User: The target is a DoxX family protein from Mucilaginibacter, possibly one domain of a longer chain. Its sequence is: MTKTKLIIYWLATTLVAVGMFGSGMAQIMHAKEMIDLVVPLGYPEYLLYIIGTWKVLGAITIVVPRFPLVKEWAYAGLFFVMTGAFASHLLSGDHSLKGLAGPFFQTVFIILSWYCRPANRRLVPVNQ
The starting binder is an antibody Fv, a heavy and a light variable domain, numbered sequentially along each chain: VH: QVQLVQSGAEVKKPGSSVKVSCKASGGSSGAFRISWVRQAPGQGLEWMGSILMILGTTNYAQKFQGRVTITADESTSTAYMELSSLRSEDTAVYYCARRVKGYLEHWGQGTLVTVSS VL: DIQMTQSPSSVSASVGDRVTITCRASQGIYSLLNWYQQKPGKAPKLLIYAADDLQSGVPSRFSGSGSGTDFTLTISSLQPEDFATYYCQQYRPGSTFGQGTKVEIK

Folding the sequences together gives this model.
């Protein structure tokens, strides 16, 4: 594990964890910024509770030590939530930077966090 | 500079139907919604429904469900609103508007539809 | 089915006056409310979205406030070009307009 890869790992993981925890809490609490961003997309409002809760749990899961299988589920969940958010804004006609940039950059950081994981946070390869 | 140009005024008899067109031009396009709003003489605004141009998916106001059909031809950037079983109370100006998120930002000039015997 | 009730139905005011228009929702709509201005013979024009966000190109004398069920549009210093009818619109979800408030210059 190179020093550069470890630095990228923790920077990306921190950005994902802060972003997902913060926005997840904002969704649960129905903060104005989240209501203005999400409700016009046309989903049932209870989706904010469901997705917000999963984002918070996902953020916690990728930070804590151990549980490599649960971490795989968390990364996959966060990835699909963010790519789904990006697609939702596009298909609803919101091509603004405000609606698209967050999901895009969070997706990039999720991929970097997942790819650059140190060995003790990864599943053991089958041939080991 | 998005511009919405609607078809011309129409006079219709009760029981018939009317189809109003709305052509969008200009601006940087992409997936967006066209909404239809009507205004009877001397009255307020009444939302009728919308269409997402790229997918053709529609959403209709409950009052008009079953009487209104909104369609789109994305290749010509034109939306259509057809209202059937016309009554005299359907006499109104019919507007199309581009929906951006939850608000209507660019409006057409309006189309007067008069229903009289 | 969220009903929107505006008051007053009309207001007569002089140039320079402060004009306040209110809009009440039959149930909570967070801040998902827009304000439109319509001049006679013209299509409506968006003034304010998300209860208090001023649309680009709209003069700063217009402001909006409120959340939940009670909303207010304020014109701080009425100008001759502000003679128009004003509509609120909710978008939680669906779309319902208020009945309108006509602002007349004395």
């Amino acid at each position: 594990m190179t020093k550069t890869k470890l630095i990228i790992y923790w920077l990306a993981t921190t950005l994902v964890a802060v972003g997902m925890f913060g926005s997840g809490m904002a969704q649960i609490m129905h903060a104005k910024e989240m209501i203005d961003l999400v409700v016009p997309l046309g989903y049932p409002e209870y989706l904010l509770y469901i997705i917000g809760t999963w984002k918070v749990l996902g953020a916690i899961t990728i930070v804590v030590p151990r549980f490599p299988l649960v971490k795989e589920w968390a990364y996959a969940g966060l990835f699909f939530v963010m790519t789904g958010a990006f697609a939702s804004h596009l298909l609803s006609g919101d091509h603004s930077l405000k609606g698209l940039a967050g999901p895009f950059f969070q997706t990039v950081f999720i991929i970097l966090s997942w790819y650059c994981r140190p060995a003790n946070r990864r599943l053991v390869p089958v041939n080991q | 500079q998005v511009q919405l140009v609607q078809s011309g005024a129409e006079v219709k008899k009760p029981g018939s139907s009317v189809k109003v067109s709305c052509k969008a031009s200009g601006g940087s396009s992409g997936a967006f919604r066209i909404s239809w709003v009507r205004q009877a003489p001397g009255q307020g605004l009444e939302w009728m429904g919308s269409i997402l141009m790229i997918l053709g998916t529609t959403n209709y106001a409950q009052k008009f469900q079953g009487r209104v059909t909104i369609t789109a031809d994305e290749s010509t950037s034109t939306a259509y609103m057809e209202l059937s079983s016309l009554r005299s109370e359907d006499t109104a100006v019919y507007y199309c508007a581009r929906r951006v998120k939850g608000y209507l930002e660019h409006w057409g000039q309006g189309t007067l539809v008069t229903v009289s015997s | 089915d969220i009903q929107m009730t505006q008051s007053p139905s009309s207001v007569s005011a002089s140039v320079g006056d402060r004009v306040t228009i209110t809009c009440r929702a039959s149930q909570g709509i967070y801040s998902l409310l827009n304000w439109y201005q319509q001049k006679p013979g013209k299509a409506p024009k968006l003034l304010i979205y998300a209860a208090d966000d001023l649309q680009s190109g709209v003069p700063s004398r217009f402001s909006g406030s409120g959340s939940g069920t009670d909303f207010t549009l304020t014109i701080s210093s009425l100008q001759p070009e502000d003679f128009a009818t004003y509509y609120c619109q909710q978008y939680r979800p669906g779309s319902t307009f208020g009945q309108g408030t006509k602002v007349e210059i004395k």
What does the site on the target look like?

Advisor: It has two sides. One is a helical stretch with Lys32, Ile35, Asp36, Val39, Pro40, Leu41 and Glu45, plus His30 in a nearby loop. The other runs from the helix end at Leu90, Leu91 and Ser92 into a loop with Gly93, Asp94, His95 and Ser96. So greasy patches sit among charges of both signs.

The starting light chain covers the first side. Tyr30 lies against target His30 and Ile35 and hydrogen-bonds to Glu45, Leu32 fills in at Ile35 and Val39, Asp52 and Asp53 pair with Lys32, Tyr91 meets Pro40, and Arg92 forms a salt bridge with Glu45. The heavy chain adds Leu52 against Leu91 and Lys101 against Asp94. All of this is computed: a model's score for the predicted interface decides each outcome, and no assay has been run.

User: Take a variant with three replacements: isoleucine in place of heavy-chain Gly102, asparagine in place of light-chain Tyr30, and arginine in place of light-chain Asp53. Gly102, in CDR-H3, only grazes target Pro40. Tyr30 and Asp53 make the contacts you just described, though Asp53 also sits near the like charge of Asp36. How does it fare?

Advisor: It ranks far worse than the parent, which stays as it is. The model finds no pose it trusts, so there are no new contacts to read. One plausible factor is charge, since arginine at 53 would bring a positive group towards Lys32, but the three replacements can't be separated here.

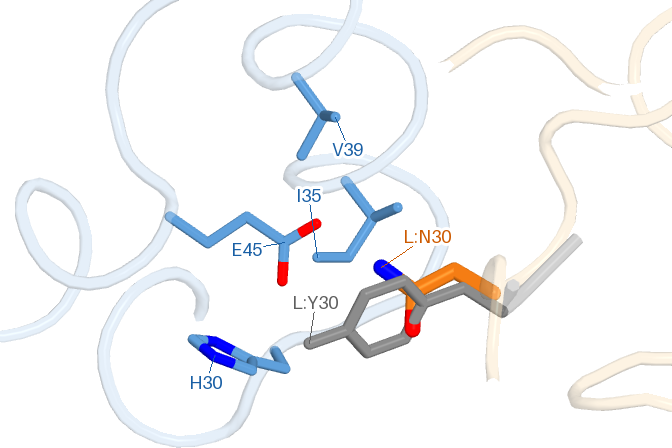
Light-chain asparagine in place of Tyr30, laid onto the earlier design's pose, near target His30, Ile35, Val39 and Glu45; the old side chain is gray, the new one orange and the target blue. The close-ups each come from a single predicted structure, whose polar contacts are dashed; a bond that most other predictions lack is treated as absent in the text.

User: Now a single replacement: proline in place of heavy-chain Lys101, in CDR-H3. The lysine lies against target Asp94, its opposite charge. What happens?

Advisor: The variant is expected to be a stronger binder and becomes the new parent. Pro101 reaches Pro40, Leu41 and Ser92 as well as Asp94, and light-chain Leu32 gains contact with Pro40. The likely reason is that a compact, nonpolar side chain suits the greasy surface of Pro40 and Leu41 better than a long charged one.

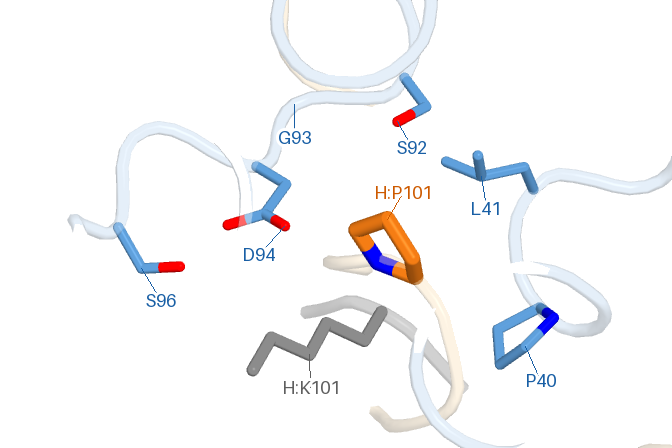
Heavy-chain proline in place of Lys101, with target Pro40, Leu41, Ser92, Gly93, Asp94 and Ser96.

User: In CDR-H1, heavy-chain Phe32 rests on target Gly93 and His95. What about tryptophan in place of Phe32?

Advisor: The calculation neither favors nor disfavors it: the variant ranks about level, and the parent is kept. Trp32 makes only slight contact with His95. The larger aromatic ring evidently buys no extra contact here, and losing some of Phe32's costs little.

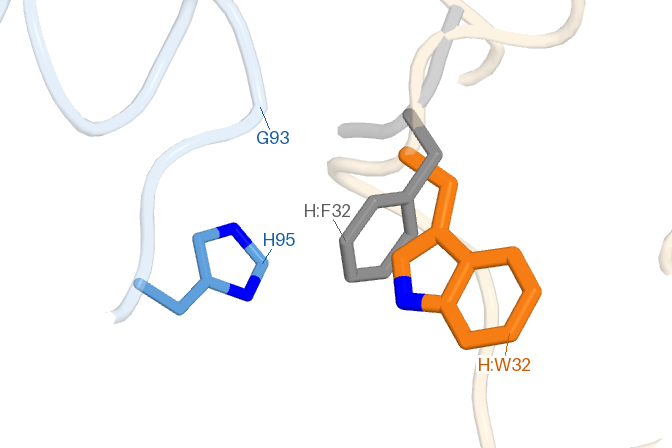
Heavy-chain tryptophan in place of Phe32, with target Gly93 and His95.

User: Next, three together: proline in place of heavy-chain Leu52 (CDR-H2), isoleucine in place of heavy-chain Val100 (CDR-H3), and serine in place of light-chain Ala50 (CDR-L2). In the parent all three touch the target lightly: Leu52 at Leu91, Val100 at Gly93, Ala50 at Lys32 and Asp36.

Advisor: This variant comes out about even with the parent in the prediction, so nothing is carried forward. Pro52 and Ile100 have no lasting contact, while the backbone of Ser50 hydrogen-bonds to Lys32. Elsewhere, heavy-chain Arg33 gains a hydrogen bond to the backbone of Leu91, Met53 meets Ser92 and Ile54 meets Ser88, but Pro101 lets go of Ser92. Gains and losses may roughly cancel.

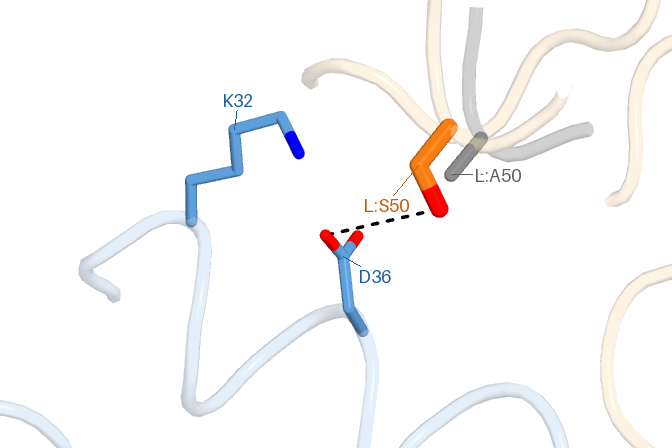
Light-chain serine in place of Ala50, with target Lys32 and Asp36.

User: Turn to the light chain: proline in place of Leu32 (CDR-L1), with phenylalanine in place of Tyr91 and asparagine in place of Arg92 (both CDR-L3). Leu32 covers Ile35, Val39 and Pro40, Tyr91 sits on Pro40, and Arg92 holds Glu45 through a salt bridge.

Advisor: The variant underperforms the parent in silico by a wide margin and is dropped. No reliable pose emerges. Asparagine is uncharged and can't replace the salt bridge to Glu45, which may contribute, but the blame can't be divided among the three.

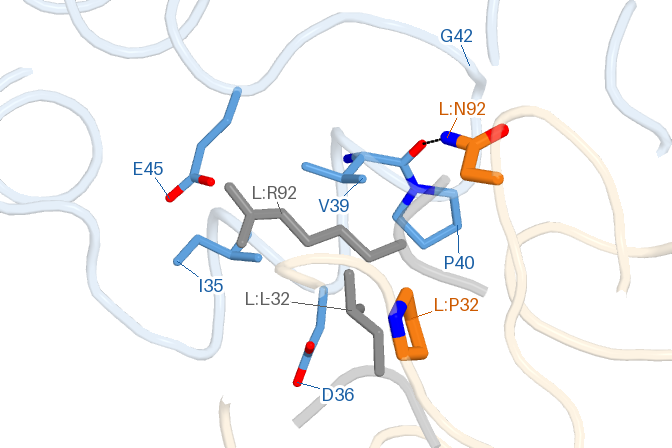
Light-chain proline in place of Leu32 and asparagine in place of Arg92, with target Ile35, Asp36, Val39, Pro40, Gly42 and Glu45.

User: Back to the heavy chain: glycine in place of Ala31, tyrosine in place of Phe32, and leucine in place of Pro101. Ala31 hydrogen-bonds backbone to backbone with Gly93, Phe32 rests on Gly93 and His95, and Pro101 spans Pro40, Leu41, Ser92 and Asp94.

Advisor: It ranks about the same as the parent, which remains in place. Gly31 keeps the backbone hydrogen bond, Tyr32 has no steady contact, and Leu101 holds Pro40 and Asp94 but not Leu41 or Ser92. Leucine is nonpolar like proline, which may be why the swap is tolerated in this company.

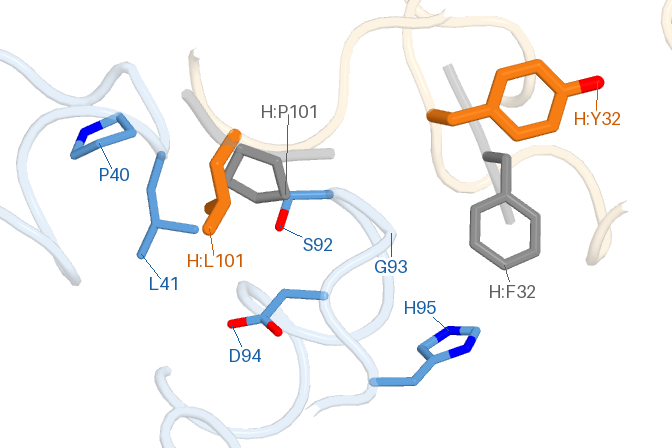
Heavy-chain leucine in place of Pro101 and tyrosine in place of Phe32, with target Pro40, Leu41, Ser92, Gly93, Asp94 and His95.

User: Consider light-chain Asp53, in CDR-L2. In the current parent it has no steady contact with the target. What does isoleucine in place of Asp53 do?

Advisor: Very little: the prediction puts the variant level with the parent, and the replacement isn't adopted. Ile53 just brushes target Lys98. Since the aspartate was doing no steady work in this parent, removing its charge probably costs little.

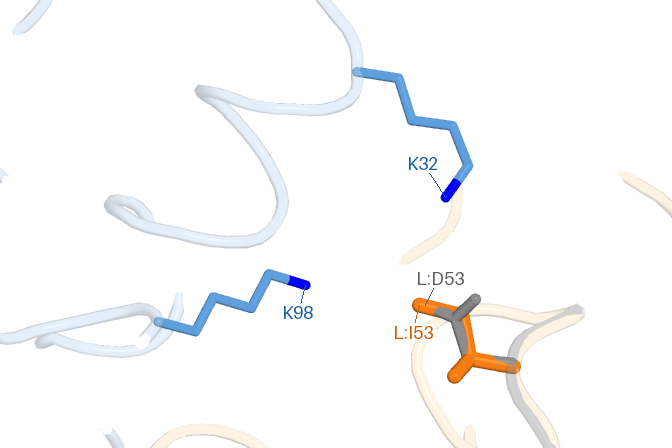
Light-chain isoleucine in place of Asp53, with target Lys32 and Lys98.

User: Another set of three: tyrosine in place of heavy-chain Phe32, glycine in place of light-chain Leu32, and serine in place of light-chain Tyr91. The parent's contacts there are unchanged: Phe32 on Gly93 and His95, Leu32 on Ile35, Val39 and Pro40, Tyr91 on Pro40.

Advisor: The calculation strongly disfavors this one, and the parent stands. Again the model can't place the binder with confidence. Glycine and serine remove most of the bulk facing Ile35, Val39 and Pro40, a likely cause, though the variant doesn't show which replacement matters most.

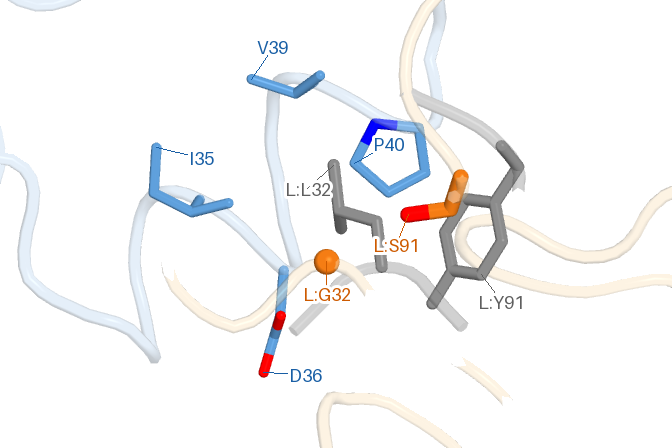
Light-chain glycine in place of Leu32 and serine in place of Tyr91, with target Ile35, Asp36, Val39 and Pro40.

User: And leucine in place of heavy-chain Phe32, isoleucine in place of light-chain Tyr30, and leucine in place of light-chain Asp52? Tyr30 lies on Ile35 and hydrogen-bonds to Glu45, Asp52 forms a salt bridge with Lys32, and Phe32 is as before.

Advisor: It is expected to be a much weaker binder than the parent, so none of the three is kept. There is no dependable pose to inspect. The light-chain replacements take away a hydrogen-bonding group and a negative charge, either of which could hurt; the variant can't say which.

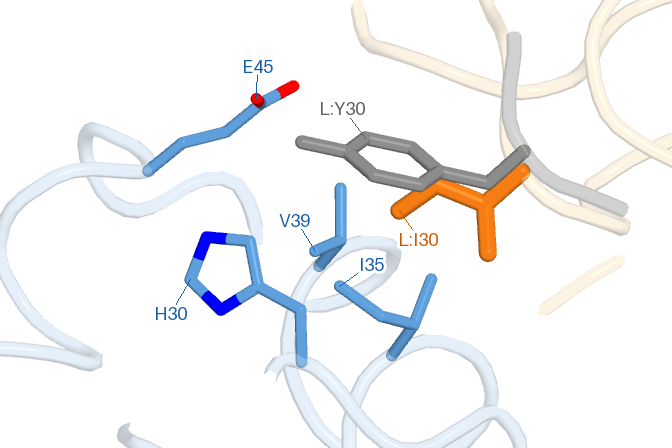
Light-chain isoleucine in place of Tyr30, laid onto the earlier design's pose, near target His30, Ile35, Val39 and Glu45.

User: Then let's isolate that tyrosine. Phenylalanine in place of light-chain Tyr30 keeps the ring and removes only the hydroxyl. What follows?

Advisor: The variant ranks worse than the parent and isn't carried forward. Phe30 still lies on Ile35 and touches Glu45, but the hydrogen bond is gone. Light-chain Arg92 also loses its packing against Glu45, while Asp53 regains a salt bridge with Lys32. Because only the hydroxyl differs, its hydrogen bond to Glu45 probably matters.

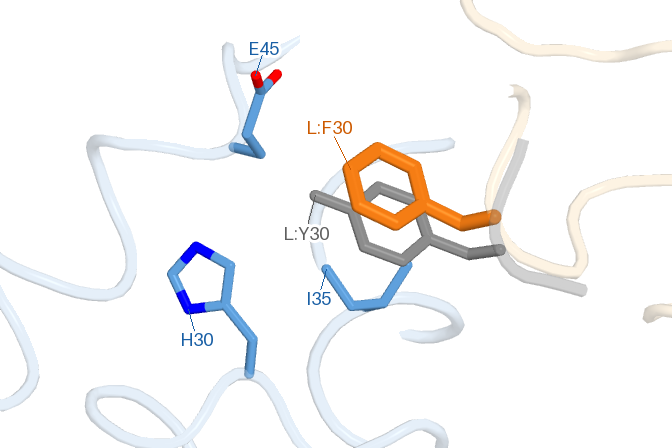
Light-chain phenylalanine in place of Tyr30, with target His30, Ile35 and Glu45.

User: On the heavy chain, try glutamine in place of Leu52, isoleucine in place of Val100, and leucine in place of Pro101. Leu52 and Val100 graze Leu91 and Gly93, while Pro101 has its broad contact with Pro40, Leu41, Ser92 and Asp94.

Advisor: Parent and variant come out about equal in silico, so the parent is retained. The Gln52 side chain hydrogen-bonds to the backbone of Leu91, Ile100 lightly touches Ser92, Gly93 and Asp94, and Leu101 keeps only Pro40 and Asp94. The new polar contact may be offset by the narrower reach at 101.

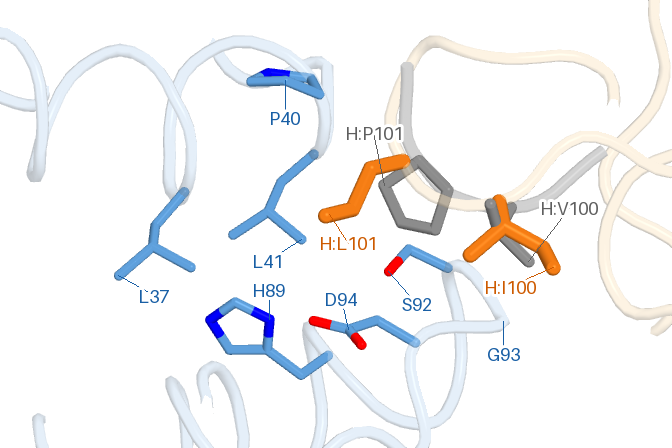
Heavy-chain leucine in place of Pro101 and isoleucine in place of Val100, with target Leu37, Pro40, Leu41, His89, Ser92, Gly93 and Asp94.

User: Light-chain Tyr30 once more, by itself: leucine in place of Tyr30, giving up both the ring and the hydroxyl that contact Ile35 and Glu45.

Advisor: This variant falls far behind the parent in the prediction, and the tyrosine stays. The model offers no pose worth trusting. Leucine is greasy enough for Ile35 but has neither an aromatic ring nor a polar group for Glu45, which probably explains the drop.

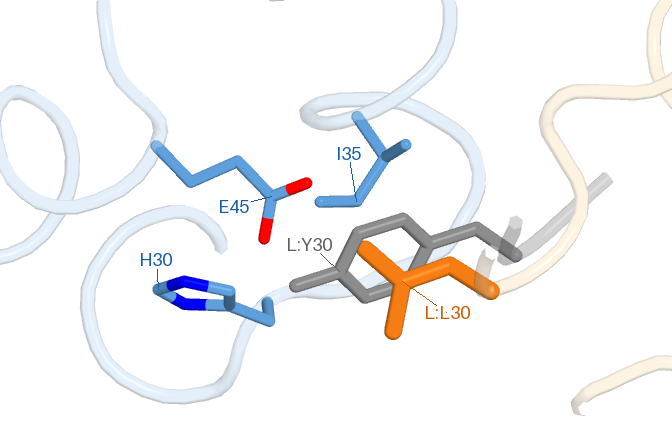
Light-chain leucine in place of Tyr30, with target His30, Ile35 and Glu45.

User: Now three heavy-chain replacements: leucine in place of Ala31, histidine in place of Leu52, and phenylalanine in place of Val100. Ala31 has its backbone hydrogen bond with Gly93; Leu52 and Val100 touch Leu91 and Gly93 only lightly.

Advisor: The variant outperforms the parent in silico and replaces it. Leu31 settles on Leu90, and its backbone now hydrogen-bonds to His95. The His52 side chain hydrogen-bonds to the backbone of Leu91, and Phe100 lies against Asp94. Larger or more polar side chains seem to turn slight contacts into firmer ones, but the credit belongs to the group.

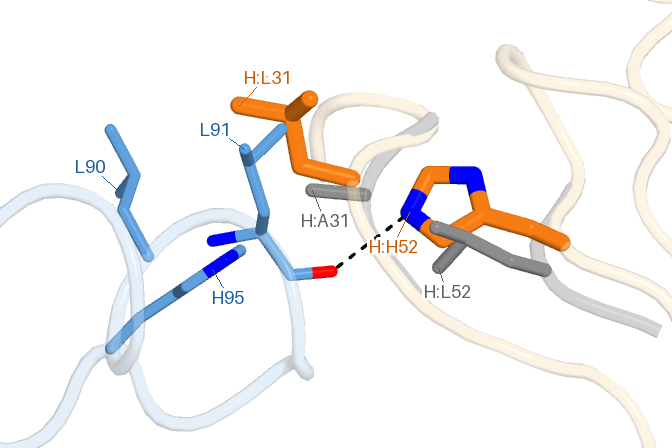
Heavy-chain leucine in place of Ala31 and histidine in place of Leu52, with target Leu90, Leu91 and His95.

User: With those three in the parent, heavy-chain Arg33 in CDR-H1 has no steady contact with the target. What about tyrosine in place of Arg33?

Advisor: It is favored by the calculation and becomes the parent. Tyr33 rests on Ser92. An aromatic side chain probably makes use of a spot where the charged arginine had no steady partner, and as a lone replacement it earns the predicted gain itself.

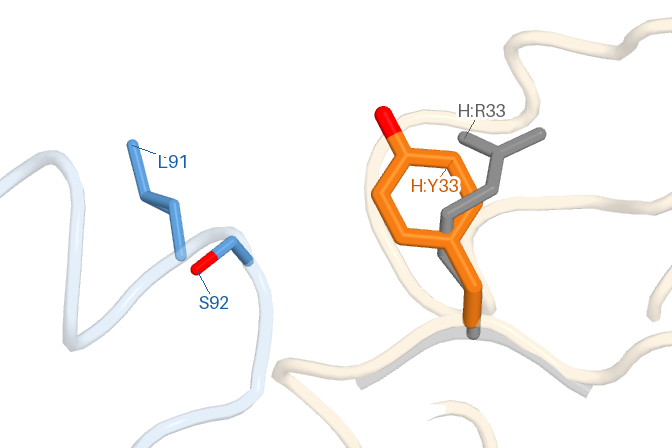
Heavy-chain tyrosine in place of Arg33, with target Leu91 and Ser92.

User: Next, tyrosine in place of heavy-chain Phe32, glutamine in place of His52, and glutamine in place of Arg99. Phe32 now skims Leu91, Ser92 and Gly93, His52 hydrogen-bonds to the backbone of Leu91, and Arg99 skims Ser92 and Gly93.

Advisor: The variant ranks on a par with the parent, and the parent is kept. Tyr32 and Gln99 have the same light contacts as before, and Gln52 preserves the hydrogen bond to Leu91. Heavy-chain Leu55 gains contact with Leu91, while Arg98 loses its hydrogen bond to the backbone of Gly93. The polar side chains at 52 appear interchangeable in this setting.

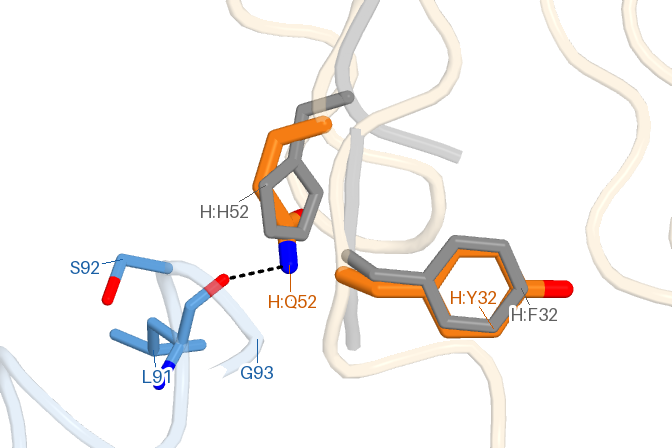
Heavy-chain tyrosine in place of Phe32 and glutamine in place of His52, with target Leu91, Ser92 and Gly93.

User: Which design is best overall, and what does this target want from a binder?

Advisor: The best is the parent that came from the Arg33 replacement. It carries heavy-chain Leu31, Tyr33, His52, Phe100 and Pro101 on an unchanged light chain, and it is predicted to be a far stronger binder than the start. Its sequence is: VH: QVQLVQSGAEVKKPGSSVKVSCKASGGSSGLFYISWVRQAPGQGLEWMGSIHMILGTTNYAQKFQGRVTITADESTSTAYMELSSLRSEDTAVYYCARRFPGYLEHWGQGTLVTVSS VL: DIQMTQSPSSVSASVGDRVTITCRASQGIYSLLNWYQQKPGKAPKLLIYAADDLQSGVPSRFSGSGSGTDFTLTISSLQPEDFATYYCQQYRPGSTFGQGTKVEIK

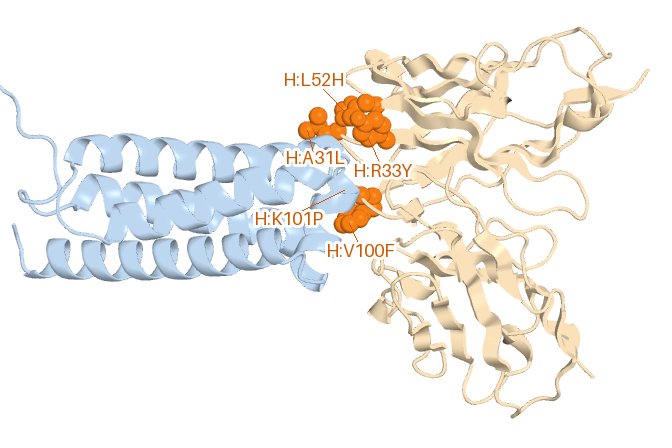
The whole final complex, target pale blue and binder pale orange, with the side chains that differ from the start as orange spheres.

User: And the lessons, position by position?

Advisor: The predictions favor leaving the light-chain anchor alone. Position 30 is the clearest case: it wants tyrosine, with a ring for Ile35 and a hydroxyl for Glu45. Phenylalanine alone is worse and leucine alone far worse. At 32, 91, 92 and 52, the favored residues are leucine over Ile35, Val39 and Pro40, tyrosine on Pro40, arginine for Glu45, and aspartate for Lys32. Replacements there appear only in groups that fail badly, so caution is sensible but no single one is proven harmful. Position 53 is looser: isoleucine is tolerated, while arginine appears only in a failing group.

On the heavy chain, position 101 wants a compact nonpolar side chain against Pro40 and Leu41. Proline clearly beats lysine, and leucine gets by in mixed variants. Position 33 prefers tyrosine to arginine. Leucine at 31, histidine at 52 and phenylalanine at 100 help as a set, with their shares unknown; glutamine at 52 also reaches the backbone of Leu91. Position 32 is forgiving, since tryptophan alone changes little, so it is a poor place to look for gains.

What to avoid, then, is stripping the ring, bulk or charge from the light-chain anchor. The predicted gains come from the heavy chain, by giving weakly engaged positions side chains that fit the Leu90 to His95 stretch and the neighboring Pro40 and Leu41.